# An antibody Fv against a 6-phosphogluconate dehydrogenase domain protein

The target is a 6-phosphogluconate dehydrogenase NADP-binding domain-containing protein from a Pelagibacteraceae bacterium.

Target sequence: MVNFDEGLIMRIGFIGLGNVGGKLASNLFNNNFDLTVFDKDNEVLNQFKNKGTKVASSIEQLVSNNDILITCLPSPEACNEVIESSKGIAAYIKENQIWMEMSTTDEDQLKNMLYL

Starting Fv, numbered sequentially along each chain: VH: EVQLVESGPSLVKPSQTLSLTCSVTGDSITNYEWNWIRKFPGNKLEFMGYIEDDDYTVYKPSLKSRISITRDTSKNQYFLQLNSVTAEDTATYYCARKRDPSILERSLDVYWGQGTSVTVSS VL: DIQMTQTTSSLSASLGDGITISCRASQDVTKSLNWYQQKPDGTVKLLIYYATNLQSGVPSRFSGSGSGTDYSLTISNLEQEDIATYFCQQSLRAWGTFGGGTKLEIK

Here is the predicted structure of the unmutated complex.
Amino acid sequence: MVNFDEGLIMRIGFIGLGNVGGKLASNLFNNNFDLTVFDKDNEVLNQFKNKGTKVASSIEQLVSNNDILITCLPSPEACNEVIESSKGIAAYIKENQIWMEMSTTDEDQLKNMLYL
Amino acid sequence: EVQLVESGPSLVKPSQTLSLTCSVTGDSITNYEWNWIRKFPGNKLEFMGYIEDDDYTVYKPSLKSRISITRDTSKNQYFLQLNSVTAEDTATYYCARKRDPSILERSLDVYWGQGTSVTVSS
Amino acid sequence: DIQMTQTTSSLSASLGDGITISCRASQDVTKSLNWYQQKPDGTVKLLIYYATNLQSGVPSRFSGSGSGTDYSLTISNLEQEDIATYFCQQSLRAWGTFGGGTKLEIK
């Protein structure tokens, strides 16, 4: 078991709160990770906001403020918009950040990766 | 050097709306979380809400039905409205600027105003 | 909501002493915890963020420690200017909750 007290405190930025991403993000929230979320869909974003999840106002804010970035996006088109657009992740990401692109994953695998 | 100054009435009657202004000098009211925090008699502090870019707001759920935070960037001011006040809203109200550490700037940026005392009574 | 408890509401200590102020969270806050100082004149300053990081301009006699639900602020070599009320705040969630405060007096 990796103890976060021995290393840097890691803030997690999560983009993509669809069916899969939303469950993964909810699990991170429930396990007390320092989590900030983002999605273009204000309805799903408000559900997370209402339970106390930190919310970023833009991809720039999310990328700039977090050490670990997780993306869980439903299509190549969504990935291209979120990543490669002029205000996407690629425009703001830095070498000292960790980016985990999740196309399909289960929450046990993600939890194991973050606890390691 | 940034300064935040709260202003508004010191006395408000029950069931009315409490309206406060935070005037900011030394910085623009952009690129930060612009908070309202209150301190009750007995020294308990309560986060109320904040506003940031694109007028994005976050409110404490217990206040969500009564609170509104807005801003006027041309006057470099932001505002608190708290509807339907009761004596339990008697507190010192603070505005505060906050920006979480970024990957480039690792320190937390927080500045509080001096506070303004508000009493709710008939 | 996450409740923050500072069981000691006031402390008295002498110049040059060390003191420790405790803060307990109702759930694990994973070191997402800040310490604030409120001077008698009402001025509020951040001292510590993320449980252990000293804010720029804060004297090194201030330090933070803890993990999980239990956190502490330690002030060594107390000076007259340290007379204040000290608050913890969790920063894990969007709306940070505060402890009830610990008032420090110097004898």
């Amino acid at each position: 078991m990796v103890n976060f007290d021995e290393g840097l405190i890691m803030r997690i930025g999560f983009i993509g709160l669809g069916n899969v991403g939303g469950k993964l993000a909810s699990n991170l929230f429930n396990n007390n990770f320092d989590l900030t979320v983002f999605d273009k869909d204000n309805e799903v974003l408000n559900q997370f906001k209402n339970k106390g999840t930190k919310v970023a106002s833009s991809i720039e804010q999310l990328v700039s403020n977090n050490d670990i970035l997780i993306t869980c996006l439903p299509s190549p088109e969504a990935c291209n918009e979120v990543i490669e657009s002029s205000k996407g992740i690629a425009a703001y990401i830095k070498e000292n950040q960790i980016w985990m692109e999740m196309s399909t994953t289960d929450e046990d695998q993600l939890k194991n990766m973050l606890y390691l | 050097e940034v300064q935040l100054v709260e202003s508004g009435p010191s006395l408000v009657k029950p069931s009315q709306t409490l309206s406060l202004t935070c005037s900011v000098t030394g910085d623009s009211i952009t690129n930060y979380e612009w908070n309202w925090i209150r301190k009750f008699p007995g020294n308990k502090l309560e986060f109320m809400g904040y506003i940031e870019d694109d007028d994005y707001t976050v409110y404490k759920p217990s206040l969500k039905s009564r609170i509104s935070i807005t801003r006027d960037t041309s006057k470099n001011q932001y505002f608190l409205q708290l509807n339907s006040v009761t004596a339990e809203d008697t507190a010192t109200y603070y505005c505060a600027r906050k920006r979480d550490p970024s990957i480039l700037e690792r320190s937390l940026d927080v500045y509080w105003g001096q506070g303004t005392s508000v009493t709710v009574s008939s | 909501d996450i409740q923050m408890t500072q069981t000691t509401s006031s402390l008295s200590a002498s110049l040059g002493d060390g003191i420790t102020i405790s803060c307990r969270a109702s759930q694990d806050v994973t070191k997402s915890l800040n310490w604030y100082q409120q001077k008698p004149d009402g001025t509020v300053k951040l001292l510590i963020y993320y449980a252990t990081n000293l804010q720029s301009g804060v004297p090194s006699r201030f330090s933070g420690s803890g993990s999980g639900t239990d956190y502490s602020l330690t002030i060594s070599n107390l000076e007259q200017e340290d007379i204040a009320t000290y608050f913890c705040q969790q920063s894990l969630r969007a709306w940070g909750t505060f402890g009830g405060g610990t008032k420090l007096e110097i004898k």

All structures and binding changes here are computed predictions, and none is confirmed by measurement.

## The VL loops and their VH neighbors

Q: Do VL L92F and A94L help or harm binding?

A: They are predicted to harm it greatly. In the starting design, VL L92 rests against target N32 and D34, while VL A94 hydrogen-bonds backbone to backbone with target G52 and lies against K54. The variant cannot be placed reliably, so its contacts are unknown. Extra bulk may crowd this closely fitted loop.

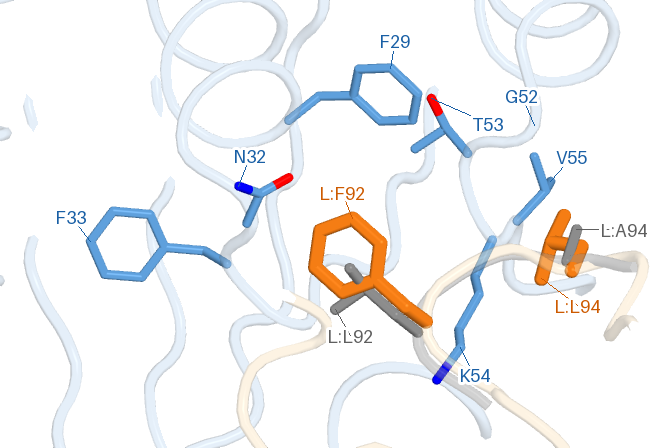
VL L92F and A94L, laid onto the earlier pose near target N32, G52 and K54, with old side chains gray, new ones orange and target residues blue. In every panel, a dashed line is a polar contact in that particular model; the text goes by what most predictions agree on, which may be fewer bonds.

Q: Does the variant with VH D100E, VH I103V and VL S32R gain or lose affinity?

A: It gains predicted affinity and becomes the best design so far. VL S32 only hydrogen-bonds to target D34, whereas arginine forms a salt bridge there, lies along I9 and bonds to the M10 backbone. VH V103 keeps the backbone bond to target S64 but loses contact with K94, and VH position 100 stays peripheral. The arginine's charge and reach are a plausible explanation, though its effect is not isolated.

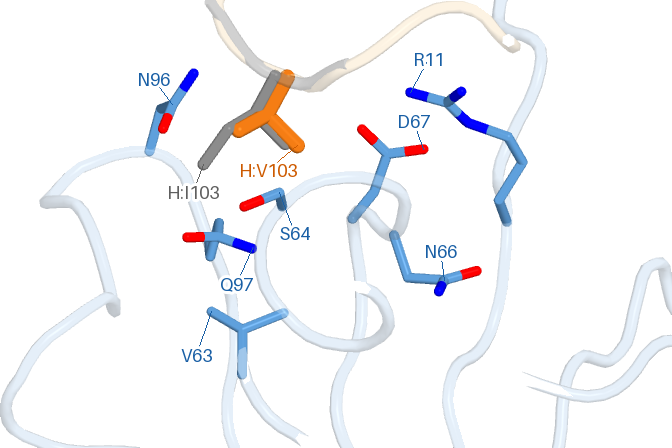
VH I103V beside target S64, N66 and Q97.

Q: Are VH E52D and S102T an upgrade over the best design so far?

A: No, they are a predicted sideways move and are not kept. VH E52 hydrogen-bonds to target S57 and Q61, while the shorter aspartate reaches only S57. A new bond from VH D54 to target S57 may compensate. Serine and threonine at VH 102 both just graze the target.

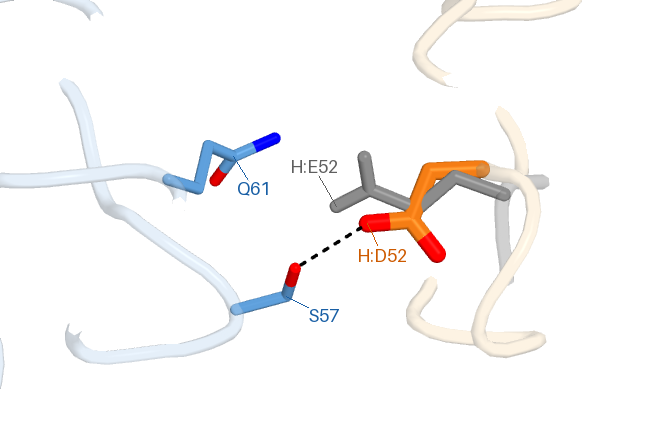
VH E52D with target S57 and Q61.

Q: Do VH E100K and VL L92F help or harm binding?

A: The prediction is severe harm. VH K100 reaches target Q61 and N65, and VL F92 extends leucine's contact with target D34 to N32 and F33. These added contacts do not explain the loss. Phenylalanine at VL 92 recurs in a poor variant, making it suspect, but the charge reversal at VH 100 may also matter.

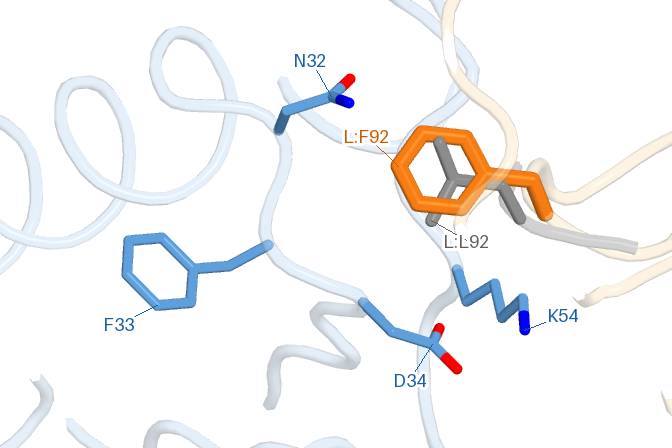
VL L92F near target N32, F33 and D34.

Q: Does affinity rise or fall with VH L104E and VL W95Y?

A: Modelled affinity rises, and this becomes the best design so far. VH L104 hardly meets target K94, but glutamate forms a salt bridge with it. VL Y95 preserves tryptophan's contacts with target K49 and G52 and adds a hydrogen bond to the K49 backbone, presumably through its hydroxyl. Either new polar interaction could contribute.

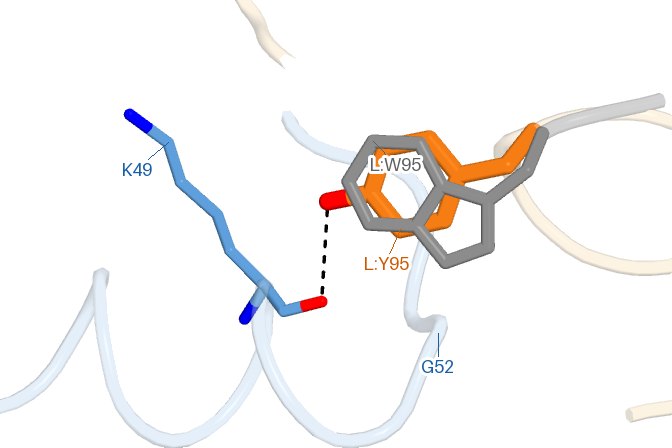
VL W95Y beside target K49 and G52.

Q: Do VH P101L, VL D28N and VL A94H make an upgrade?

A: No, they are predicted to be a steep downgrade. VH L101 retains the backbone bond to target R11, and VL 28 remains marginal. VL H94 adds bonds to the target K49 and T53 backbones, yet VH P61 leaves target N50 and VH V103 loses its packing with S64. A bulky histidine or the loss of proline's rigidity may disturb the wider fit.

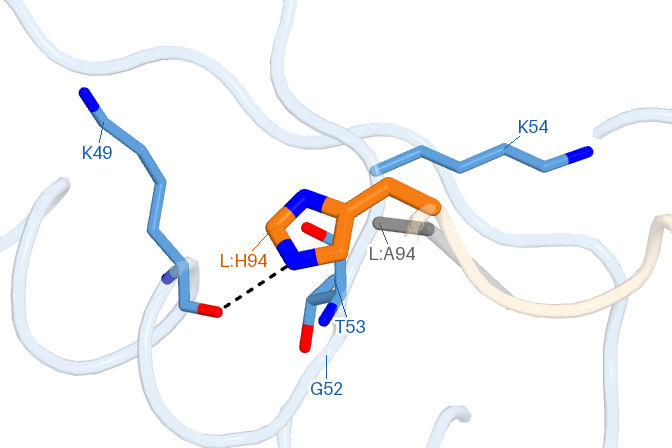
VL A94H among target K49, G52, T53 and K54.

## The rim and the backbone contacts

Q: Do VL K31N and N53R help or harm binding?

A: Neither, by prediction, and they are not kept. VL 31 gives up faint contact with target D5 and I9, while VL R53 begins to brush D5. Arginine could complement that aspartate but forms no salt bridge, so both positions appear peripheral.

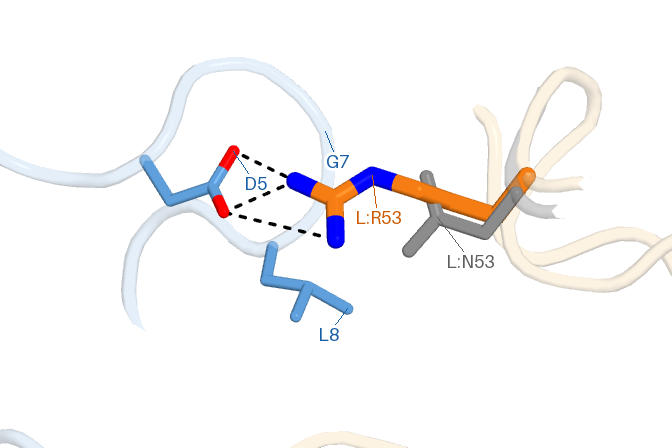
VL N53R near target D5, G7 and L8.

Q: Does the variant with VH T57N and VL S91A gain or lose affinity?

A: Neither; computed affinity is about the same, so the best design so far stands. VH 57 only skims target K49 with either side chain. VL 91 bonds to target K54 through its backbone, which alanine does too, so the serine hydroxyl seems dispensable.

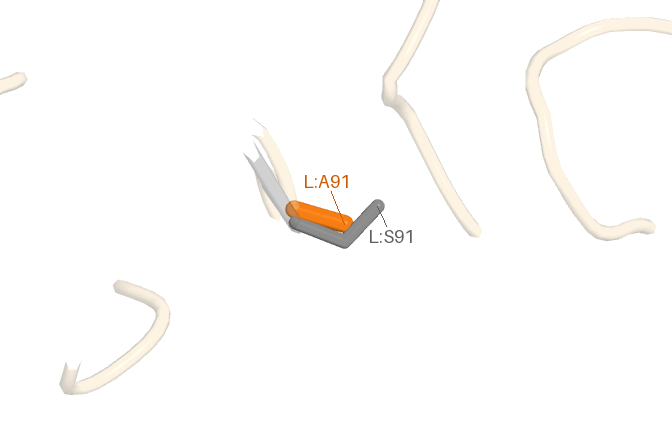
VL S91A, with no target residue close enough to be drawn.

Q: Are VH E100S, S102D and E104G an upgrade?

A: No, the prediction is a major downgrade. VH 100 and 102 stay at the edge of contact, and VH D102 forms no salt bridge with nearby target R11. VH G104 gives up the bridge to target K94, and VH V103 loses its packing with S64. Glycine may loosen CDR-H3, although the added aspartate could also be responsible.

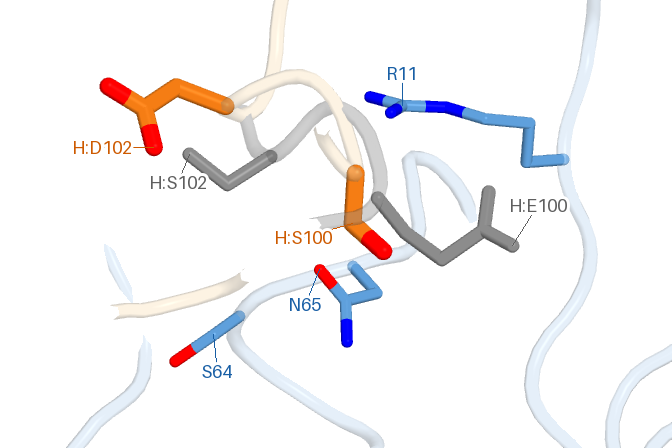
VH S102D and E100S near target R11, S64 and N65.

Q: Do VL D28Y, S91R and L92G help or harm binding?

A: They do heavy harm to predicted binding. VL Y28 settles against target N32, but VL R91 loses the backbone bond to K54. VL G92 takes over that bond while giving up leucine's contact with target D34. VL R32 also loses its bond to target M10 and sits near the positive R11. A rearranged CDR-L3 and crowded positive charges are plausible causes.

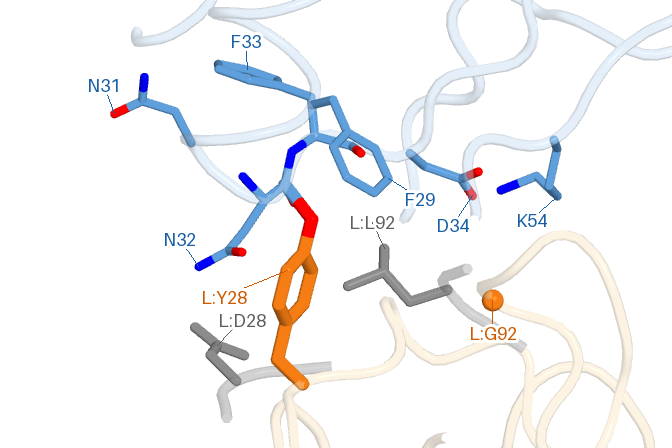
VL L92G and D28Y near target N32, D34 and K54.

## CDR-H2, CDR-H3 and the VL contacts

Q: Does affinity rise or fall with VH E52H and P101T?

A: It is predicted to fall. VH H52 bonds to target Q61 but lacks glutamate's bond to S57, while VH T101 keeps the backbone bond to R11. As in the variant containing VH P101L, packing with target N50 and S64 disappears. Proline may help shape the loop, though the histidine could share the blame.

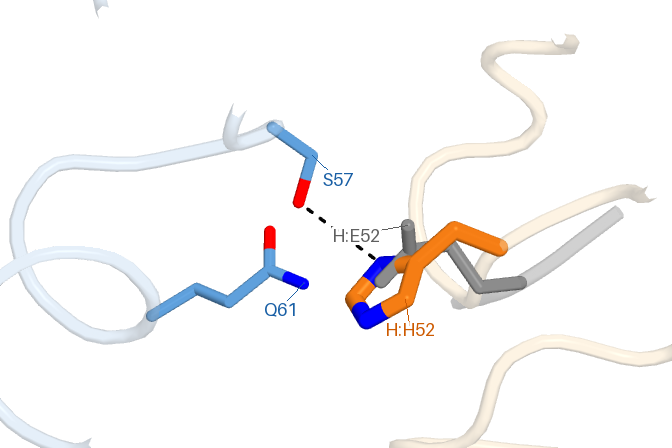
VH E52H with target S57 and Q61.

Q: Do VH V103I, VL Y50F and VL R93L make an upgrade?

A: No, they are a predicted downgrade. VH I103 keeps the bond to target S64 and trades contact with N66 for K94. VL F50 covers target I9 as tyrosine does. VL L93 still touches target F29 but cannot supply arginine's hydrogen bond to its backbone. That loss may matter, as may undoing the earlier change to valine.

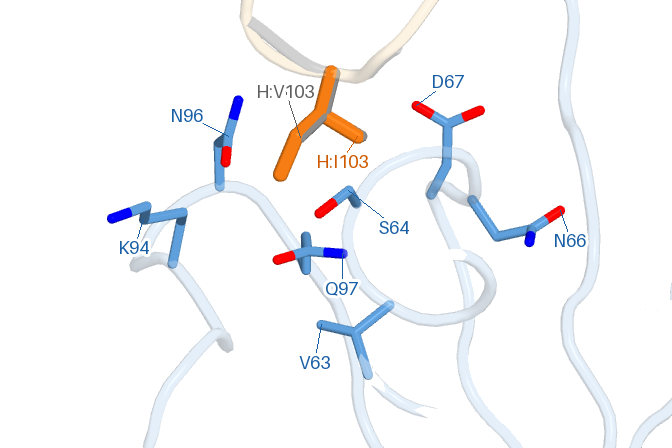
VH V103I among target S64, N66, K94 and Q97.

Q: Do VL Q27D and L92I help or harm binding?

A: Neither, really: predicted binding holds level, and they are not kept. VL D27 preserves glutamine's hydrogen bond to target N32. VL I92 maintains contact with target D34 and also meets N32. An aliphatic side chain of leucine's size appears to suit this spot.

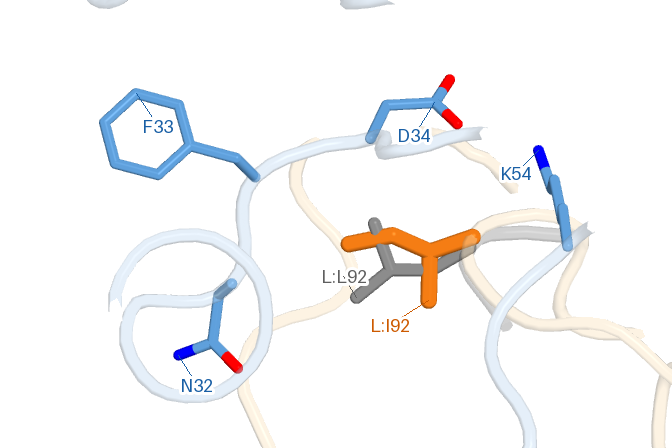
VL L92I beside target N32 and D34.

Q: Does the variant with VH Y56F and E104A gain or lose affinity?

A: Neither; expected affinity is about unchanged, so the best design so far stays. VH F56 extends tyrosine's contact with target S57 to L45, V55 and A56, while VH A104 loses the salt bridge to K94. Better hydrophobic packing may offset that loss, or the bridge may contribute little. Either way, the missing bridge alone seems unlikely to explain the large predicted loss in the variant containing VH E104G.

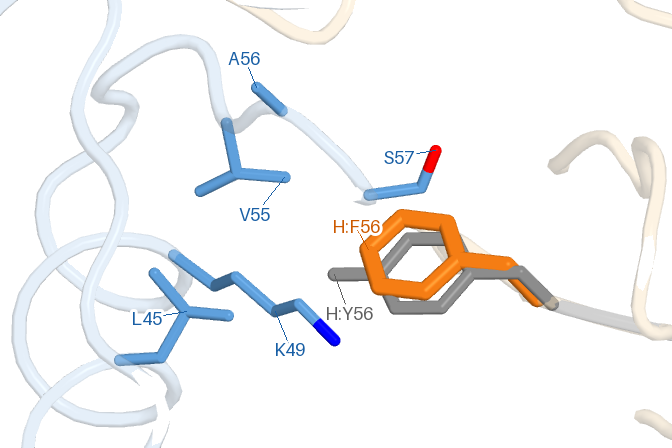
VH Y56F near target L45, V55, A56 and S57.

Q: Are VH V58T, VH V103P and VL K31N an upgrade?

A: No, they are predicted to be a sharp downgrade, and no dependable binding arrangement emerges. VH V58 has only slight contact with target V55, and VL K31N is tolerated in an earlier variant, so suspicion falls on VH P103. Proline has no backbone NH and restricts the main chain, which could disrupt valine's backbone pairing with target S64.

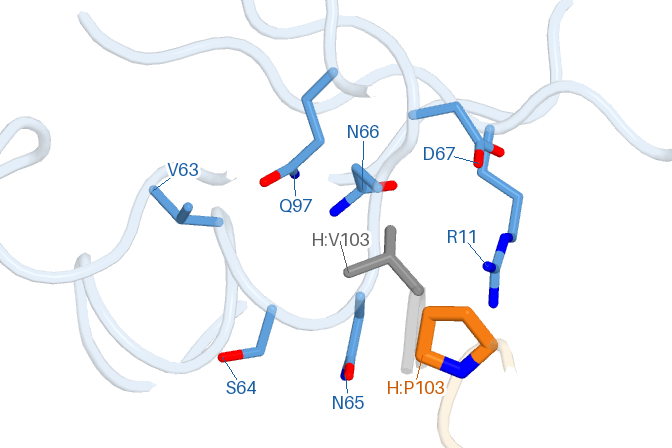
VH V103P, laid onto the earlier pose near target S64, N66 and Q97.

Q: Do VH E52Q, VH P101I and VL R32G help or harm binding?

A: They harm modelled binding badly. The Fv shifts on the target, and none of the changed residues holds a lasting contact. VH 52 loses target S57 and Q61, VH 101 loses R11, and VL 32 loses I9, M10 and D34. Glycine can replace none of arginine's side-chain interactions, but the changes' separate effects are unknown.

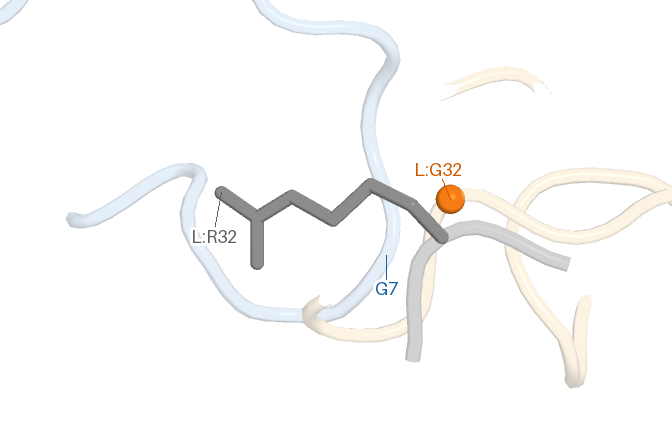
VL R32G near target G7, with the old binder laid onto the new pose.

Q: Does affinity rise or fall with VH V103M, VL L92V and VL Y95S?

A: Predicted affinity falls steeply, and the variant's position on the target is too uncertain to read contacts from. The changes replace residues that sit against target S64, D34 and K49, respectively. Methionine may be too long, valine too short, and serine too small to stand in for an aromatic ring.

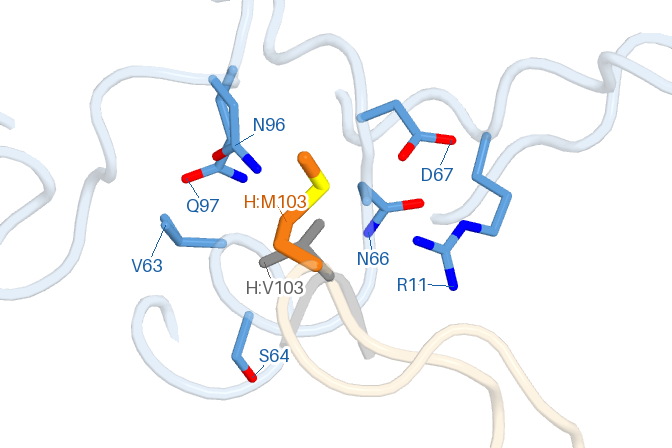
VH V103M near target S64, N66 and Q97.

## What the target wants

The best design overall carries VH D100E, I103V and L104E with VL S32R and W95Y. It is predicted to bind far better than the start, with a confidently modelled interface.

Final Fv: VH: EVQLVESGPSLVKPSQTLSLTCSVTGDSITNYEWNWIRKFPGNKLEFMGYIEDDDYTVYKPSLKSRISITRDTSKNQYFLQLNSVTAEDTATYYCARKREPSVEERSLDVYWGQGTSVTVSS VL: DIQMTQTTSSLSASLGDGITISCRASQDVTKRLNWYQQKPDGTVKLLIYYATNLQSGVPSRFSGSGSGTDYSLTISNLEQEDIATYFCQQSLRAYGTFGGGTKLEIK

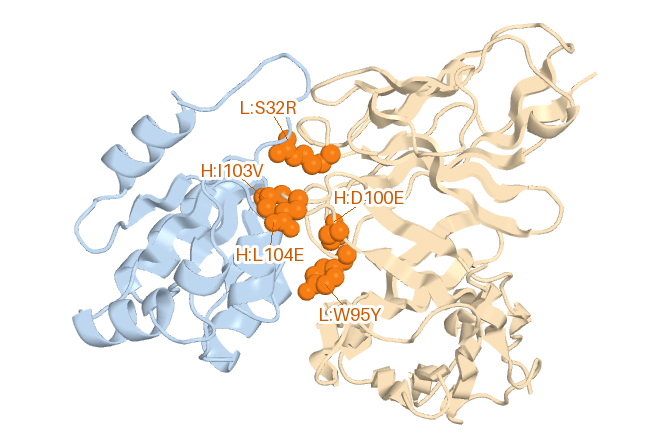
The final complex, with the target pale blue, the binder pale orange and side chains that differ from the start as orange spheres.

The predictions favor long, positive side chains near the target's acids: VL R32 at target D34 and VH R106 at D67, although the latter also lies near positive R11. They favor an acid at VH 52 facing target S57 and Q61. VH E104 complements target K94, but its bridge appears replaceable.

In CDR-H3, the predictions favor VH P101 beside target R11 and a compact valine at VH 103, paired with the target S64 backbone. In CDR-L3, they favor leucine or isoleucine at VL 92, arginine at VL 93 against target F29, a small alanine at VL 94 against G52, and tyrosine at VL 95 reaching the K49 backbone. Aromatic rings serve at VL 50 and VH 56.

Most of these preferences are inferred from combined changes. With that caution, the predictions argue against bulk at VL 92 and 94, proline at VH 103, replacing VH P101, and glycine at VL 32, VL 92 or VH 104. Added contacts alone do not promise better predicted binding, especially when existing ones are lost elsewhere.